# Mutations in an antibody Fv modelled against excinuclease ABC subunit C

The target was bacterial excinuclease ABC subunit C: MYDVYILQSKTSHRYYAGSTQDLANRFDEHNRGESRSTRSGIPWVVVQVEHFETRAEAMAQEKRIKSRGIARYLAGVGKQPG

The starting Fv, numbered sequentially along each chain, was: VH: EVQLVESGGSVVQPGRALRLSCAASGITIEYGAAYWVRQAPGKGLEWLGVIFLFTGNPYYADSVKGRFTISRDNSKNTLYLQMNSLRIEDTAVYYCAKEYLIRSGTVQYKVVWGQGTTVTVSS VL: QSVLTQPRSVSGSPGQSVTISCTGTSSNIGGYNYVSWYQQHPGKAPKFMIYDVSKRASGVPDRFSGSKSGNTASLIISGLQAEDEADYYCSSYAGDGISVFGGGTQLTVL

All structures and binding outcomes here were computed predictions, not experimental measurements.

## Mutant 1

Heavy-chain F54L and N57E replaced a phenylalanine resting against target Leu23, Val46 and Val49 and an asparagine hydrogen-bonded to target Asp28. The modelled interaction was weaker than that of the starting design, which remained the incumbent. No reliable pose emerged, but leucine may have underfilled the hydrophobic patch, and Asp28 may have repelled the glutamate.

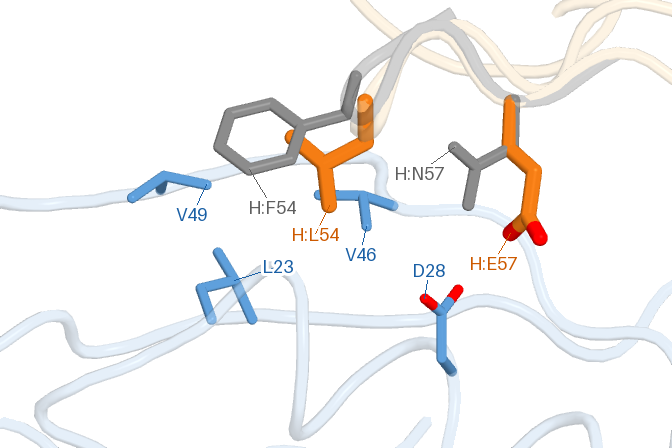
Heavy-chain F54L and N57E overlaid on the earlier pose, with old side chains gray, new ones orange, and target Leu23, Asp28, Val46 and Val49 blue. These views use one predicted model apiece and draw its polar contacts as dashes; the text counts only contacts that most of the models share.

## Mutant 2

Heavy-chain G32P and Y100R altered a glycine sharing a backbone hydrogen bond with target Val46 and a tyrosine contacting target Pro81 and Gly82. The pair weakened the modelled interaction, and the Fv could not be placed with confidence. Proline lacks an amide hydrogen and restricts the backbone, so it may have disrupted the pairing with Val46.

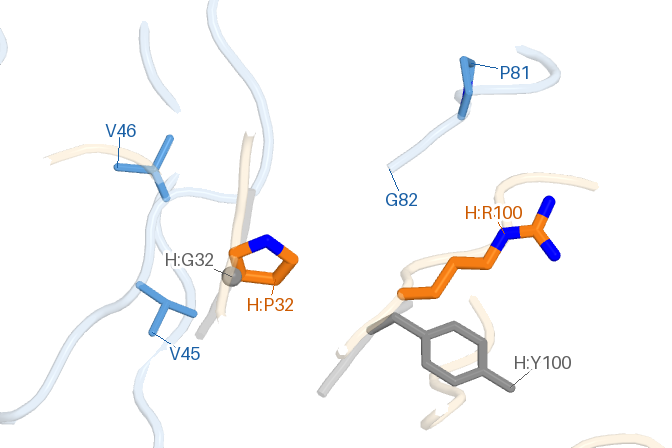
Heavy-chain G32P and Y100R with target Val45, Val46, Pro81 and Gly82.

## Mutant 3

Light-chain Y34A and Y93K removed two rings that touched target Pro43; Tyr34 had also contacted target Thr11 and hydrogen-bonded to target Lys10. Again the modelled interaction got weaker. The pose was uncertain, leaving lost aromatic packing and added positive charge near Lys10 as possible causes.

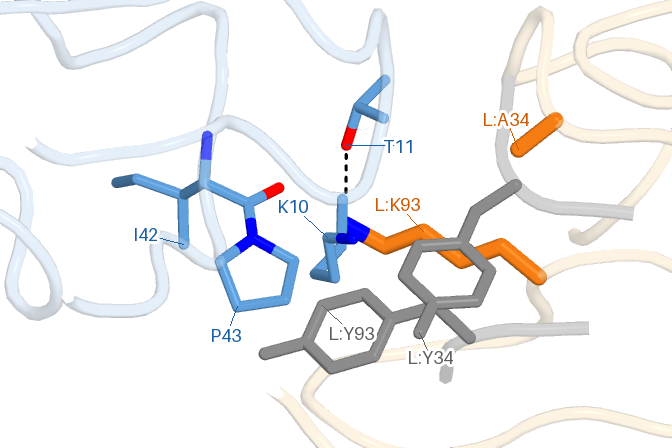
Light-chain Y34A and Y93K with target Lys10, Thr11, Ile42 and Pro43.

## Mutant 4

Heavy-chain Y31L was paired with T55N. Tyr31 had lain along target Val46, Val47 and Gln48 and hydrogen-bonded to the Val49 backbone, while Thr55 touched target Phe27. The modelled interaction grew stronger, making this mutant the incumbent.

Leu31 retained the Val46 and Val47 contacts. Asn55 stayed against Phe27 and took over the hydrogen bond to target Asp28 from heavy-chain Asn57. Phe27 now met heavy-chain Phe54 instead of Phe52, and heavy-chain Thr28 lost its backbone bond to target Pro81. Either a better hydrophobic fit or the new polar contact could have supplied the gain.

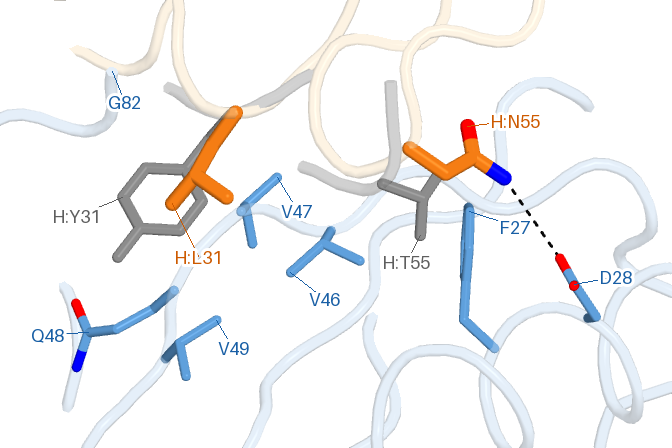
Heavy-chain Y31L and T55N with target Phe27, Asp28 and Val46 through Val49.

## Mutant 5

Heavy-chain F54Y and R103Y changed a ring contacting target Leu23, Ala24, Phe27 and Val46 and an arginine that hydrogen-bonded to target Gln48 and the Leu74 backbone. The result was a weaker modelled interaction. Tyr54 exchanged Phe27 for target Val49, while Tyr103 lay against target Leu74, Gly78 and Lys79 without either hydrogen bond. Losing those bonds, or bringing a hydroxyl into a nonpolar patch, was plausibly costly.

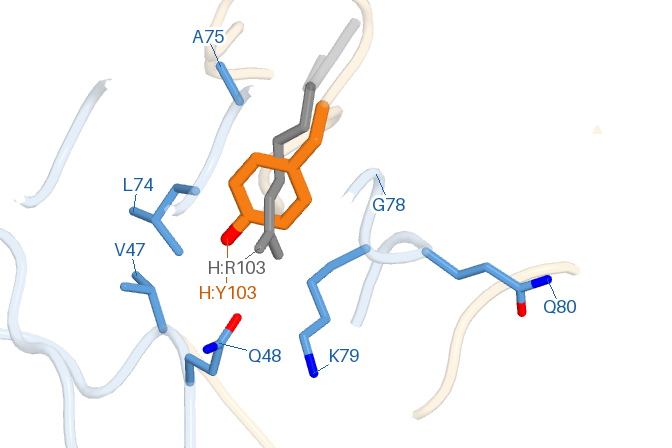
Heavy-chain R103Y with target Gln48, Leu74, Gly78 and Lys79.

## Mutant 6

Heavy-chain L31I and G105M replaced the leucine on target Val46 and Val47 and a glycine that grazed target Ala75. Relative to the incumbent, the modelled interaction weakened. Both new residues kept the same partners, so the contacts did not explain the loss.

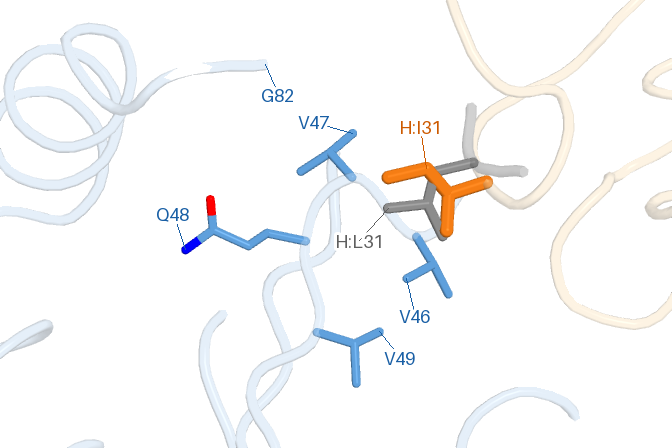
Heavy-chain L31I with target Val46 through Val49.

## Mutant 7

Heavy-chain L31Q put an amide where leucine met target Val46 and Val47, and heavy-chain Y109F removed the hydroxyl from a ring touching target His13. The modelled interaction became much weaker, with no dependable pose. Polar glutamine probably suited the valines poorly, although the missing hydroxyl may also have mattered.

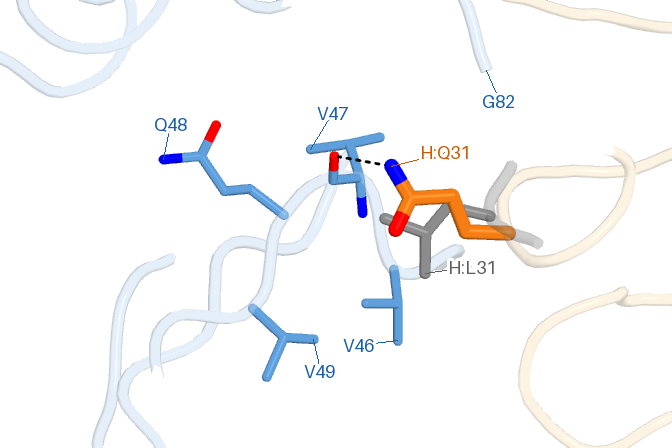
Heavy-chain L31Q with target Val46 through Val49.

## Mutant 8

Light-chain Y32S and Y34F changed two tyrosines, the first against target Thr11 and the second against target Lys10 and His13. Together they strengthened the modelled interaction, and both were carried forward.

Ser32 hydrogen-bonded to the Thr11 backbone, as did the backbone of light-chain Asn33, and Phe34 added Thr11 to its contacts. The smaller side chains may have let this loop settle closer to the target.

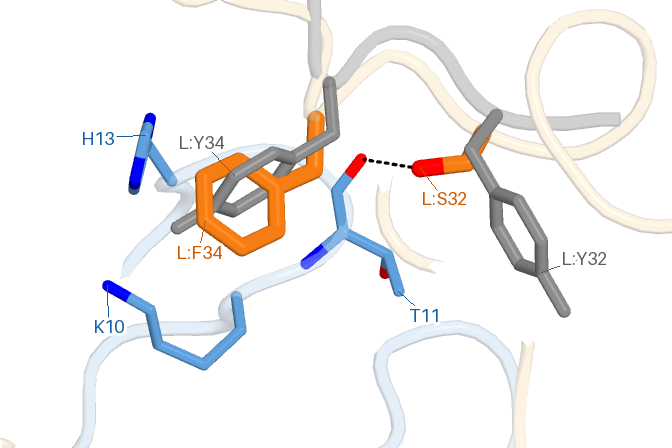
Light-chain Y32S and Y34F with target Lys10, Thr11 and His13.

## Mutant 9

Heavy-chain L101I altered a contact with target Val47, while light-chain F34Y restored the hydroxyl on the ring beside target Lys10, Thr11 and His13. A much weaker modelled interaction followed. Ile101 still touched Val47, and Tyr34 even gained hydrogen bonds to Lys10 and the Thr11 backbone, so the contacts left the decline unexplained.

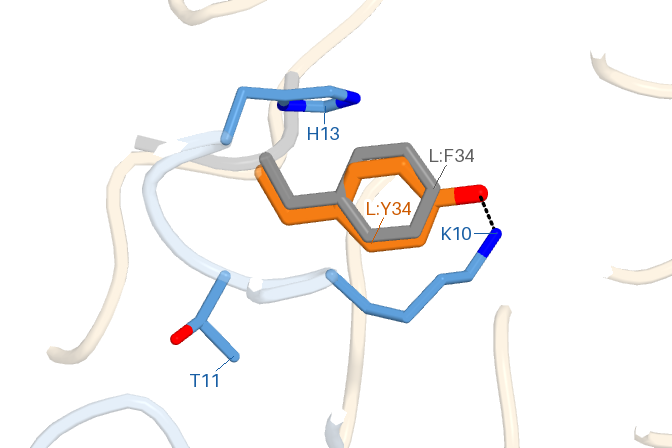
Light-chain F34Y with target Lys10, Thr11 and His13.

## Mutant 10

Heavy-chain G32F enlarged the glycine paired with the target Val46 backbone, and light-chain F34Y again modified the ring on target Lys10, Thr11 and His13. The modelled interaction weakened sharply, and no trustworthy pose was obtained. A bulky ring may have obstructed the backbone pairing, but its effect could not be separated from that of F34Y.

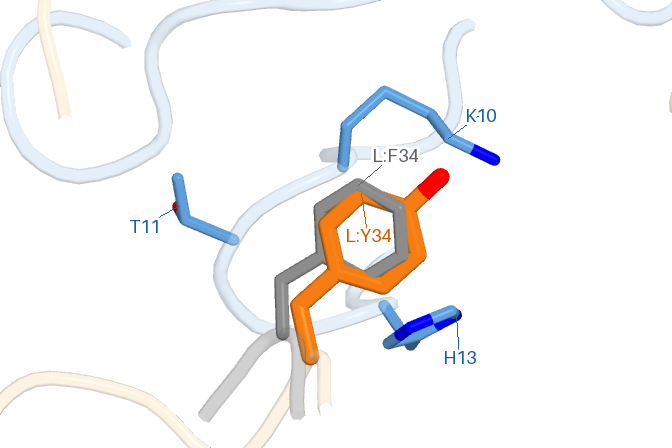
Light-chain F34Y beside target Lys10, Thr11 and His13.

## Mutant 11

Light-chain F34Y was combined with Y93E. Phe34 had contacted target Lys10, Thr11 and His13, and Tyr93 target Thr11 and Pro43. This mutant's modelled interaction was far weaker than the incumbent's.

Glu93 formed a salt bridge with Lys10 but gave up the ring's contacts, and Tyr34 touched only Thr11, taking over the backbone bond from light-chain Asn33. The added charge pair apparently did not compensate for the lost packing.

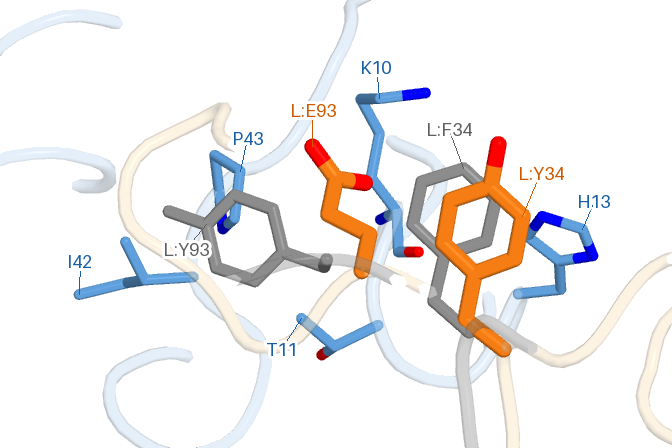
Light-chain F34Y and Y93E with target Lys10, Thr11, His13 and Pro43.

## Mutant 12

Heavy-chain Y35F and R103Y replaced a tyrosine in marginal contact with target Lys10 and the arginine that bonded to target Gln48 and touched Leu74. The modelled interaction got weaker. Phe35 made no consistent contact, and Tyr103 spread across target Leu74, Gly78, Lys79 and Gln80. As in mutant 5, ring packing seemed a poor substitute for the Gln48 hydrogen bond.

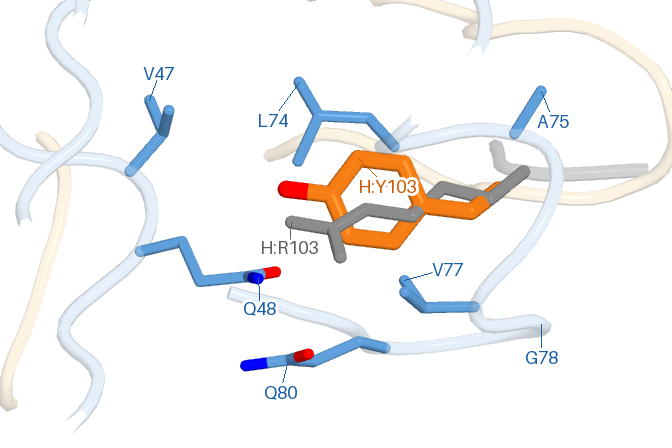
Heavy-chain R103Y with target Gln48, Leu74, Gly78 and Gln80.

## Mutant 13

Heavy-chain Y35I and G105Y changed residues that only brushed target Lys10 and Ala75, respectively. These mutations weakened the modelled interaction. Ile35 had no stable target partner, and Tyr105 still scarcely reached Ala75. Position 35 may need tyrosine's reach and hydroxyl, though such faint contacts offered little evidence.

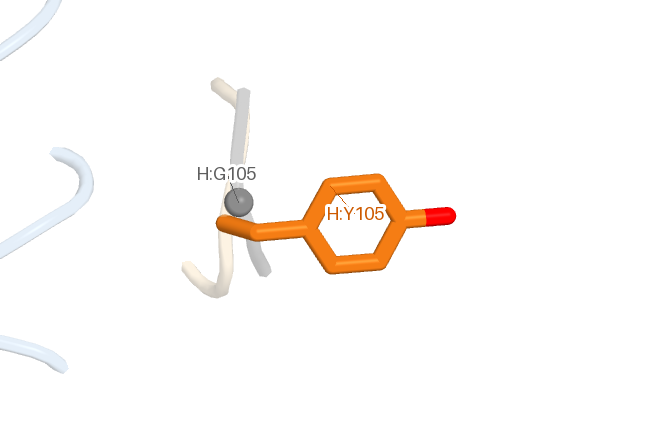
Heavy-chain G105Y, with no target residue near enough to be drawn.

## Mutant 14

Heavy-chain F52L removed a ring from target Pro43 and Val45, and light-chain F34S removed another from target Lys10, Thr11 and His13. The modelled interaction strengthened, and the mutant became the incumbent.

Leu52 contacted target Phe27 instead. Ser34 kept Thr11 and hydrogen-bonded to the Lys10 backbone, although light-chain Asn33 lost its bond to Thr11. The relocated hydrophobic contact, the serine's bond or both may have outweighed the lost aromatic surface.

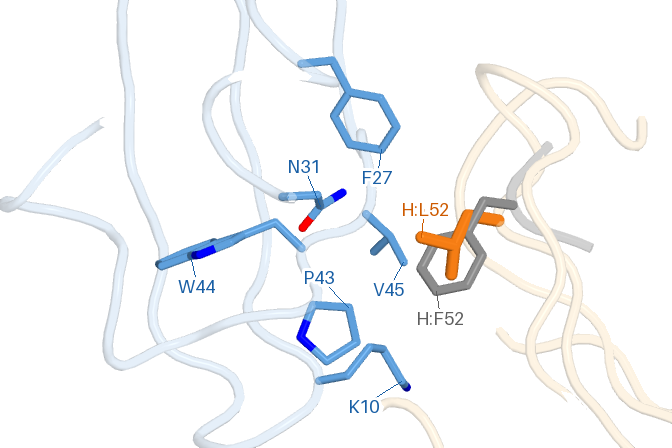
Heavy-chain F52L with target Phe27, Pro43 and Val45.

## Mutant 15

Heavy-chain E99D shortened an acidic side chain salt-bridged to target Lys10, and light-chain S32W replaced a serine bonded to the target Thr11 backbone. The modelled interaction became stronger, and both mutations were kept.

Asp99 preserved the salt bridge, while Trp32 rested against Thr11. Heavy-chain Tyr109 gained contact with target Gln8, and light-chain Tyr51 with target His13, suggesting a closer fit around this target loop.

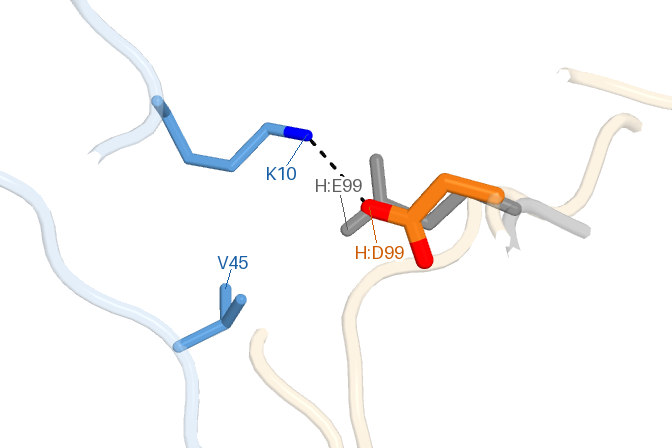
Heavy-chain E99D with target Lys10 and Val45.

## The resulting design

Mutant 15 was the best overall, with a confidently predicted interface and a far stronger modelled interaction than the starting design. It carried heavy-chain Y31L, F52L, T55N and E99D and light-chain Y32W and Y34S.

Its sequence was: VH: EVQLVESGGSVVQPGRALRLSCAASGITIELGAAYWVRQAPGKGLEWLGVILLFNGNPYYADSVKGRFTISRDNSKNTLYLQMNSLRIEDTAVYYCAKDYLIRSGTVQYKVVWGQGTTVTVSS VL: QSVLTQPRSVSGSPGQSVTISCTGTSSNIGGWNSVSWYQQHPGKAPKFMIYDVSKRASGVPDRFSGSKSGNTASLIISGLQAEDEADYYCSSYAGDGISVFGGGTQLTVL

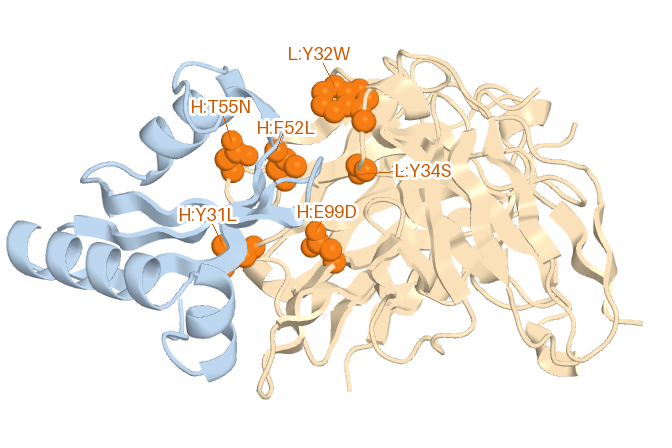
The whole final complex, with the target pale blue, the binder pale orange and side chains differing from the start as orange spheres.

## What the predictions favored

Because mutations came in pairs, individual preferences remained inferences. On the target's hydrophobic surface, the predictions favored heavy-chain Leu31 and Leu101 against target Val47, heavy-chain Leu52 and Phe54 against target Phe27, and heavy-chain Gly32 for backbone pairing with target Val46.

The favored polar partners were heavy-chain Asn55 for target Asp28, heavy-chain Arg103 for target Gln48 and the Leu74 backbone, and heavy-chain Asp99, Tyr35 and Tyr109 to surround target Lys10 with an acid and hydroxyls. Around target Thr11, the preferred light-chain combination was aromatic Trp32 and Tyr93 with a small, hydrogen-bonding Ser34.

The predictions disfavored mutants with proline or bulk at heavy-chain 32, isoleucine or glutamine at heavy-chain 31, replacements for heavy-chain Tyr35 or Phe54, tyrosine at heavy-chain 103, large residues at heavy-chain 105, either charge at light-chain 93, or a return to tyrosine at light-chain 34.